# Side-chain replacements in a nanobody against an archaeal RNA-binding protein

The target is an RNA-binding protein from Candidatus Diapherotrites archaeon.

Target sequence: MCKVLVGKIVAIDGEFAIVDFRIAQKKAINKIANARLNDFVMVKGNLILEVLEKRQGKEMIEAQLQLARTEKKAKKKA

Starting nanobody (VHH), numbered sequentially: QVQLVETGGGLVQPGGSLRLSCTASGFISDDDLMTWYRQAPGKQRELVAVISEAAGWINYTDSVRGRFTISRDNTKNMVYLQMNSLKPEDTAVYYCNVFGSSSWGQGTQVTVSS

Backbone model:
């Protein structure tokens, strides 16, 4: 189960980049997308898929965070 | 501001299906992030599903993943929410919106009851 997540490039390390998802950072393969520092990107598993427009990326990561908060609150015991 | 009208709600038994529709009265760009929210009695309105046509990106809360499908038809200026395998916990007023907008429609009531 590999969701496509949205994050921001905060460091470049050869064929890899560090992606900030706000709640966590993860090293991902940058070989295909060749994203640059401060780019917003879509990530599946550990692979950076493509670069997003800045406004679009910001909105998508914020929506992603809201969805995660809803998921956390959905748990209940009767 | 774009005005959005939600339709397609109703009363359905657990395990049933409904398709919600959202009709926009103005222009919605492919760049807009379109959403469905829901608000159950006594709870805050919560984001359920999102779609970015331009990015080809769709996401859901875990509680509806695999059961709900958001889609968009730009030729008809419509957003949809296909809801399958409905549960009583899905009972809520459902709203569509552009992400970030504070302007809400009336919503459409979905009631899942045995």
């Amino acid at each position: 189960m590999c969701k496509v997540l949205v994050g921001k490039i905060v460091a470049i390390d050869g064929e890899f980049a560090i992606v900030d998802f706000r709640i966590a950072q993860k090293k991902a393969i940058n070989k295909i997308a060749n994203a640059r520092l401060n780019d917003f990107v879509m990530v599946k598993g550990n692979l950076i898929l493509e670069v997003l427009e800045k406004r679009q990326g910001k909105e998508m990561i914020e929506a992603q965070l809201q969805l995660a908060r809803t998921e956390k609150k959905a748990k209940k015991k009767a | 501001q774009v005005q959005l009208v939600e339709t397609g709600g109703g009363l359905v038994q657990p395990g049933g299906s409904l398709r919600l529709s959202c009709t926009a009265s103005g222009f919605i760009s492919d760049d807009d992030l379109m959403t469905w929210y829901r608000q159950a009695p006594g709870k805050q309105r919560e984001l359920v599903a999102v779609i970015s046509e331009a990015a080809g990106w769709i996401n859901y809360t875990d509680s509806v993943r695999g059961r709900f499908t958001i889609s968009r038809d730009n030729t008809k200026n419509m957003v949809y929410l296909q809801m399958n395998s409905l549960k009583p916990e899905d009972t809520a007023v459902y709203y569509c919106n552009v992400f970030g907008s504070s302007s809400w429609g009336q919503g459409t009531q979905v009631t899942v009851s045995s």

All structures and effects are computed rather than measured, with outcomes drawn from comparisons of predicted interfaces.

## The CDRs along the target helix

With L33→V, A55→G, N59→Y and F99→L installed, the binder is predicted to be far inferior to the starting design, which remains the running best. Originally, binder L33 and A55 rest on target M60, binder N59 meets target L67, and binder F99 covers the helical target residues E59, E62, A63 and Q66. The variant cannot be placed reliably. Three replacements remove nonpolar surface, a plausible cost, but their effects cannot be separated.

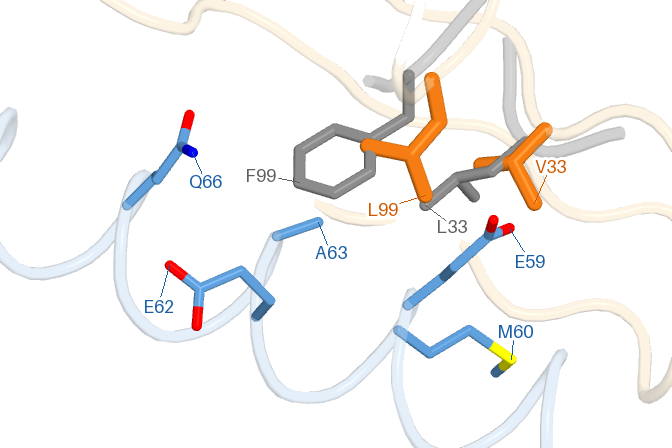
F99→L and L33→V are overlaid on the earlier pose near target E59, M60 and A63, with old side chains gray, new ones orange and target residues blue. Only one of the repeated predictions is pictured each time, with dashes for its possible hydrogen bonds; a bond that most other predictions lack is treated as absent in the text.

Applied to the starting binder, D30→S and F99→L are predicted to be strongly detrimental to binding. No dependable binding geometry emerges. Because binder D30 has no persistent target contact, the likelier cause is the exchange of the broad F99 ring for a smaller, branched side chain.

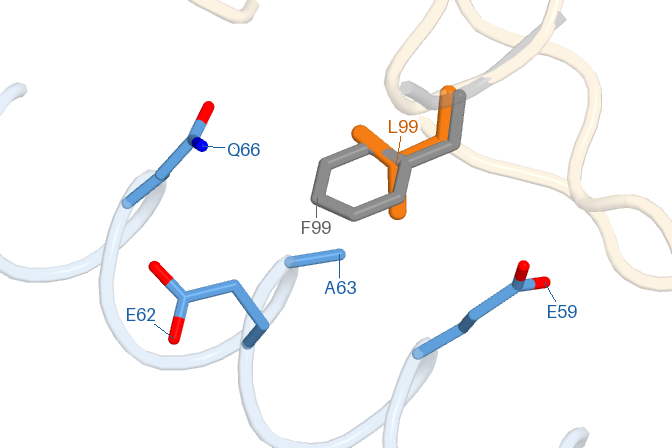
F99→L is overlaid on the earlier pose beside target E59, E62, A63 and Q66.

Should L33→M, S52→F, I58→E and F99→L be made, recognition of the target is expected to deteriorate. Binder M33 extends its reach to target Q56 and E59, while binder F52 trades a hydrogen bond to target Q56 for packing on Q56 and M60. Binder position 58 stays out of contact. Binder L99 keeps only target A63 from the patch that phenylalanine covered, and binder A55 and W57 lose target M60 and Q64, respectively. These losses appear to outweigh the additions.

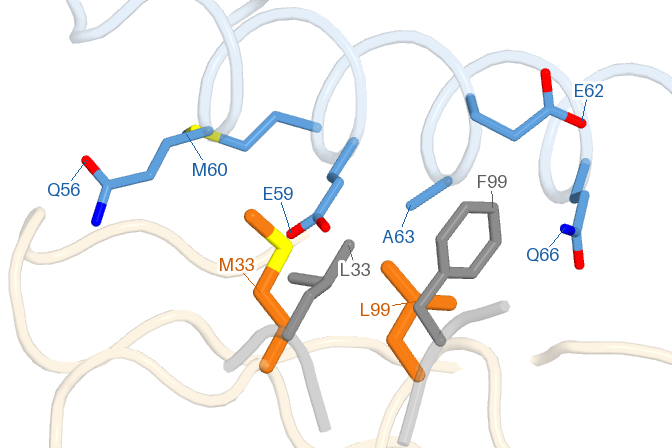
F99→L and L33→M are shown with target Q56, E59, M60 and A63.

Carrying L33→Y, S52→A, A55→R and F99→W, the binder is predicted to bind far worse than the running best. Its placement is uncertain, so only the old contacts offer clues. Alanine cannot keep the side-chain hydrogen bond to target Q56, and tyrosine and arginine may crowd target M60.

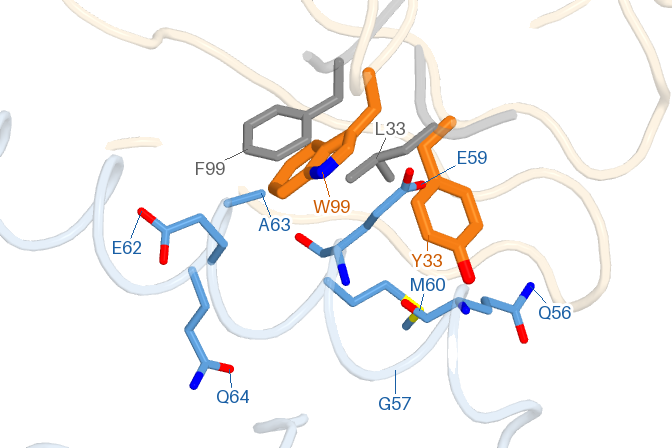
F99→W and L33→Y are superimposed on the earlier pose near target E59, M60, E62 and A63.

With D31→S, A54→K, F99→W and G100→S installed, the binder is predicted to be superior, and it becomes the running best. Binder W99 covers the same target residues as phenylalanine, perhaps more fully with its larger ring. Binder S31 grazes target R55 and Q56, binder K54 only brushes target Q56, and binder S100 makes no lasting contact. Binder T61 loses target L67. The more positive net charge might also suit the target's nearby glutamates, but no replacement is isolated.

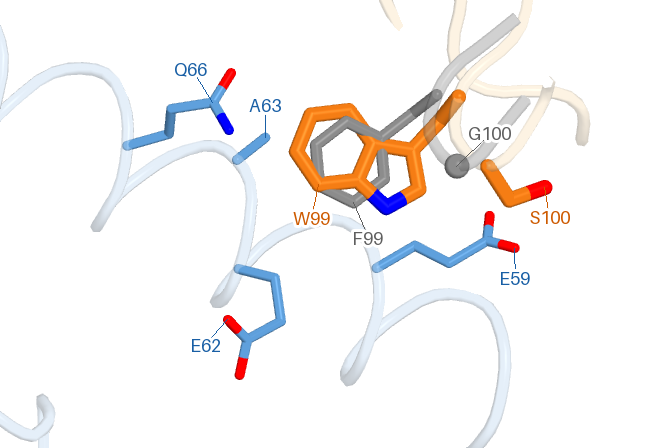
F99→W and G100→S are shown with target E59, E62, A63 and Q66.

Applied to this new running best, S31→H, L33→D, S52→T and N59→I are predicted to be severely detrimental to binding. The variant has no trustworthy pose. Binder L33 previously lay against target E59 and M60, so aspartate would put a negative charge beside both a glutamate and a nonpolar side chain. That mismatch is a reasonable suspect, although the contacts with target Q56 and L67 may also suffer.

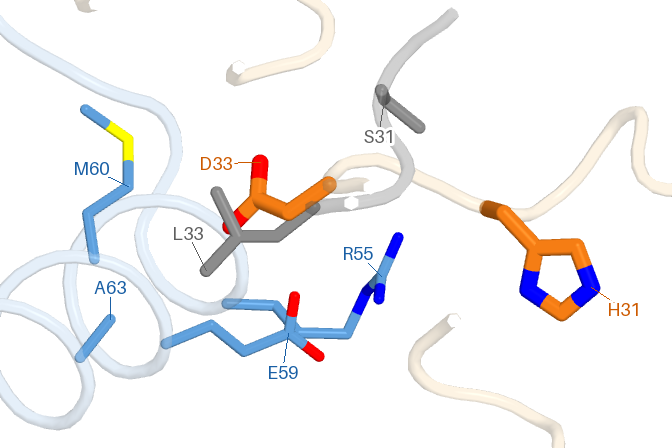
L33→D and S31→H are overlaid on the earlier pose near target R55, E59, M60 and A63.

Should L33→I, S52→V, N59→D and W99→F be made, predicted recognition continues essentially unaltered, and the running best is retained. Binder I33 and F99 keep their predecessors' partners. Binder V52 gives up the hydrogen bond to target Q56 and leans on target M60, while binder D59 keeps target L67 and adds a salt bridge to target K3. Gains elsewhere, including a backbone hydrogen bond between binder S31 and target Q56, may offset lost packing by binder A55 and W57.

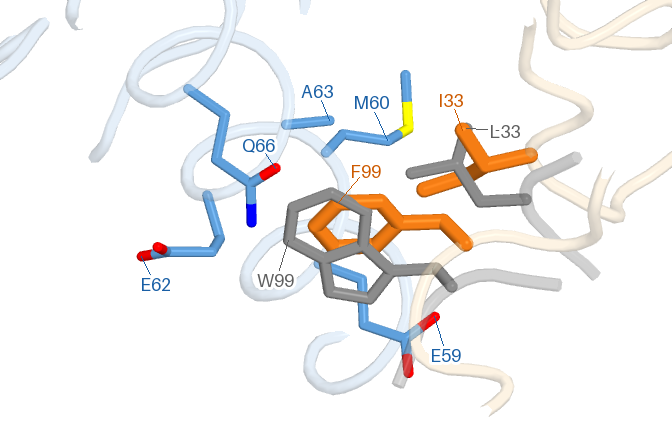
W99→F and L33→I are shown with target E59, M60, E62, A63 and Q66.

## The aromatic contacts and the target's strands

Carrying S31→N, S52→Y, W57→T and W99→Q, the binder is expected to bind far worse than the running best. No reliable complex is obtained. Binder W57 normally hydrogen-bonds to the backbone of target V4 and lies against target V4, V6, M42, M60 and Q64, bridging loop, strands and helix. Threonine is probably too small to do this, and the binder loses its ring at position 99 in the same round.

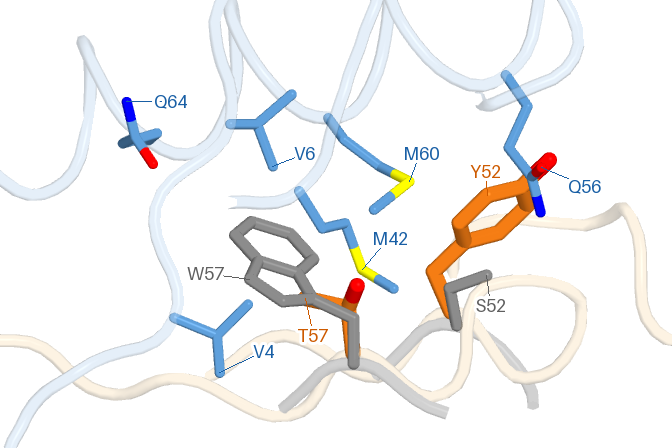
W57→T and S52→Y are superimposed on the earlier pose near target V4, V6, M42, Q56 and M60.

With K54→A and W99→L installed, the binder is predicted to be inferior. Either residue at binder position 54 only skims target Q56. Binder L99 holds target E59 and A63 but no longer reaches E62 or Q66. This smaller footprint probably explains the decline, which comes despite new contacts from binder V50 and W57 to target A63.

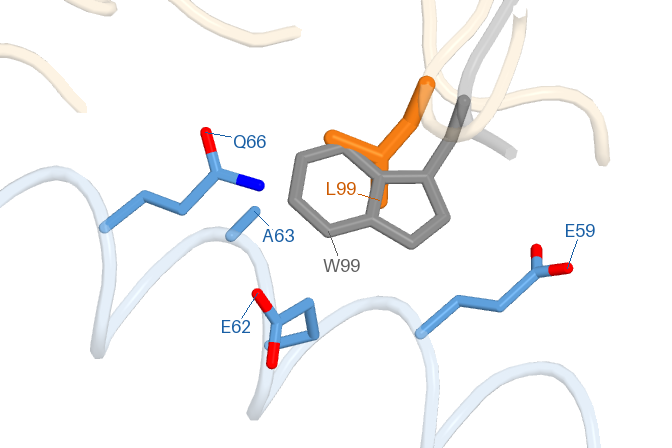
W99→L is shown with target E59, E62, A63 and Q66.

Applied to the running best, S52→M, E53→S, A55→V and S102→T are predicted to be beneficial for binding, and all are carried forward. Binder M52 exchanges a hydrogen bond to target Q56 for packing against Q56 and M60. Binder V55 keeps target M60 and also reaches the target's strand residues M42 and L52. Binder S31 gains a hydrogen bond to target Q56, while binder L33 loses target M60. Since binder S53 and T102 make no steady contact, fuller coverage of the hydrophobic patch is the likeliest explanation.

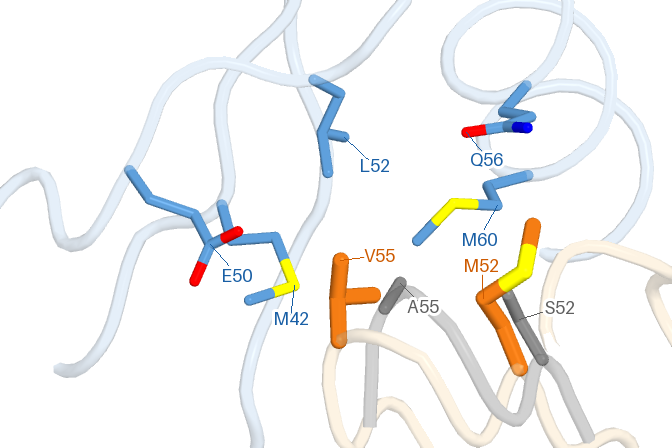
A55→V and S52→M are shown with target M42, L52, Q56 and M60.

Should L33→I, I58→T, W99→F and T102→S be made, recognition is expected to stay about the same, so the running best stands. Binder I33 adds target M60 and A63 to its contact with E59, whereas binder F99 falls short of target Q66. Binder T58 just brushes target V4, and binder S102 stays clear. Binder V50 gains a contact while binder L47 and M52 each give one up, suggesting that packing is merely redistributed.

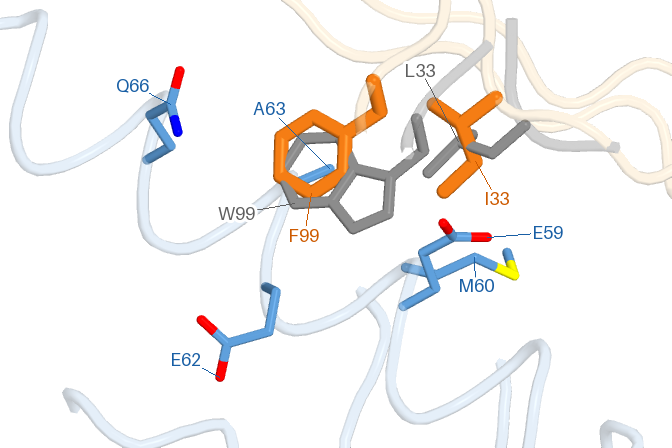
W99→F and L33→I appear beside target E59, M60, E62, A63 and Q66.

Carrying M52→Q, W57→F, N59→D and W99→H, the binder is modelled as binding far worse than the running best. Binder F57 lacks the indole NH and loses both the hydrogen bond to target V4 and packing on target M42 and Q64. Binder H99 shifts to target Q56 and E59, hydrogen-bonding to the latter but leaving E62, A63 and Q66. Binder Q52 sets a polar amide against target M42 and M60, and binder S31, Y37 and Q44 lose hydrogen bonds. The salt bridge from binder D59 to target K3 apparently cannot compensate.

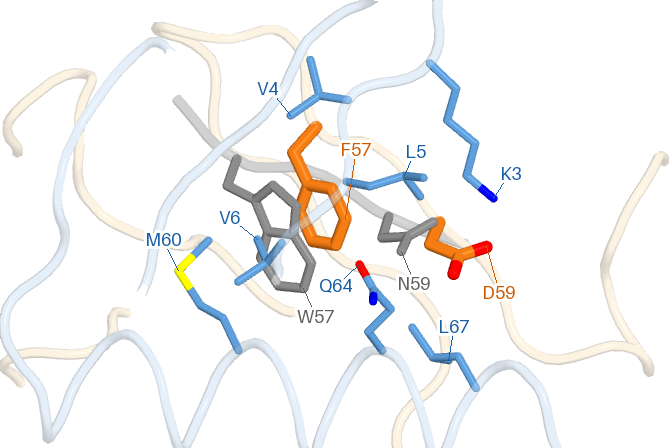
W57→F and N59→D are shown with target K3, V4, V6, M60 and L67.

## CDR1 and the rim of the interface

With S31→D and L33→R installed, the binder is predicted to be greatly inferior. Its position on the target is unresolved. Previously, binder S31 hydrogen-bonded to target Q56 and binder L33 lay against target E59. Although arginine could in principle pair with that glutamate, its long, charged side chain may fit poorly here, and aspartate may disrupt the serine's bond.

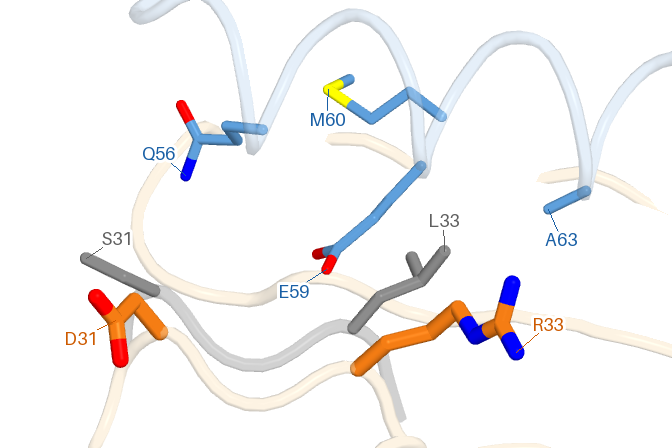
L33→R and S31→D are shown with target Q56, E59, M60 and A63.

Applied to the running best, I28→T and I58→T are predicted to benefit binding, and both are kept. Neither position touches the target steadily, before or after. Binder T61 gains packing on target L67 and T70, while the hydrogen bonds from binder S31 and Q44 to target Q56 and K73 disappear. The contacts do not clearly explain the gain.

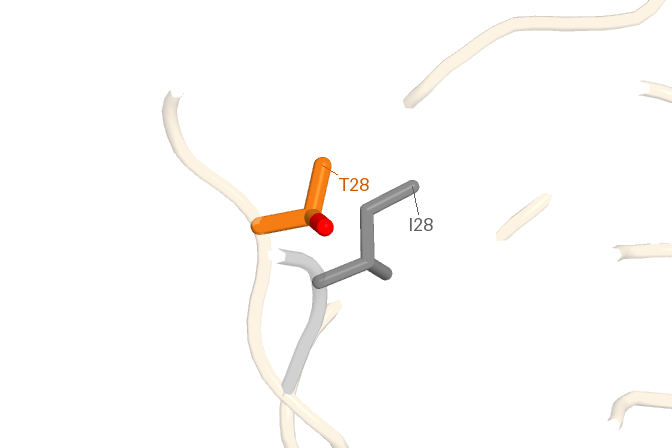
I28→T is shown with no target residue close enough to be drawn.

Should S31→Y, L33→D, V50→L and M52→Q be made, recognition is predicted to deteriorate sharply. The variant finds no convincing pose. Aspartate would again face target E59, and glutamine would make the contact with target M60 more polar. Added bulk where binder S31 grazed target Q56 and binder V50 met target L67 could also contribute.

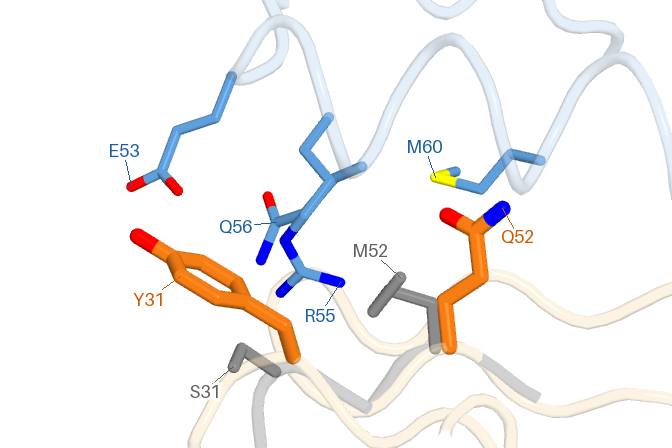
S31→Y and M52→Q are overlaid on the earlier pose near target E53, R55, Q56 and M60.

Carrying K54→H and W99→L, the binder is expected to bind much worse than the running best. Binder H54 turns a glancing contact with target Q56 into packing and a hydrogen bond. However, binder L99 again loses target E62 and Q66, and binder V55 leaves target M60. The added polar contact seems a poor exchange for that coverage of the helix.

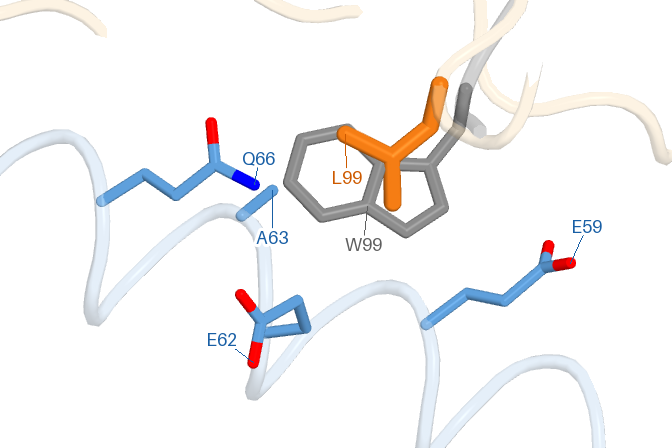
W99→L appears beside target E59, E62, A63 and Q66.

## The complete interface

The best design overall carries I28→T, D31→S, S52→M, E53→S, A54→K, A55→V, I58→T, F99→W, G100→S and S102→T. It is predicted to bind far better than the starting nanobody, and its interface is modelled with confidence.

Final sequence: QVQLVETGGGLVQPGGSLRLSCTASGFTSDSDLMTWYRQAPGKQRELVAVIMSKVGWTNYTDSVRGRFTISRDNTKNMVYLQMNSLKPEDTAVYYCNVWSSTSWGQGTQVTVSS

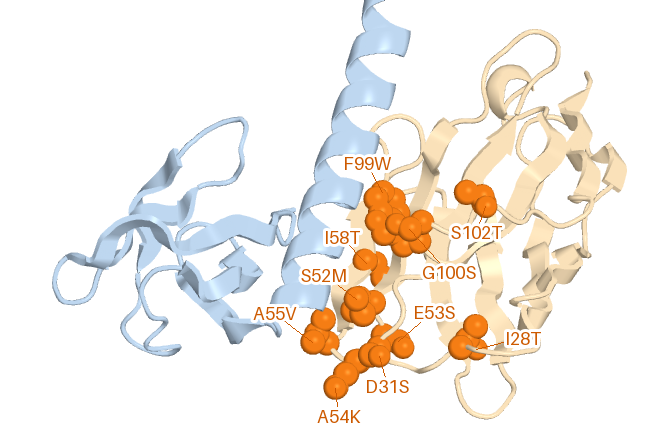
The final complex shows the target in pale blue and the binder in pale orange, with side chains that differ from the start as orange spheres.

The predictions favor a binder with two aromatic anchors. Tryptophan at binder position 57 covers target V4, V6, M42 and M60 while hydrogen-bonding to the V4 backbone. Tryptophan or phenylalanine at binder position 99 lies across the target helix around E59, E62 and A63, with tryptophan also reaching Q66 in the final design.

Around these anchors, the favored side chains are nonpolar and moderate in size: leucine or isoleucine at binder position 33, and methionine at 52 together with valine at 55 over target M42, L52 and M60. Binder E46, L47, V50, N59, T61 and D62 extend the interface along the helix to target L67, T70 and E71.

Because every round combines replacements, the cautions are inferences. The predictions disfavor designs with charge at binder position 33, glutamine at 52, a smaller residue at 57, or leucine, glutamine or histidine at 99. They also argue against giving up aromatic coverage for an extra hydrogen bond or salt bridge at the rim.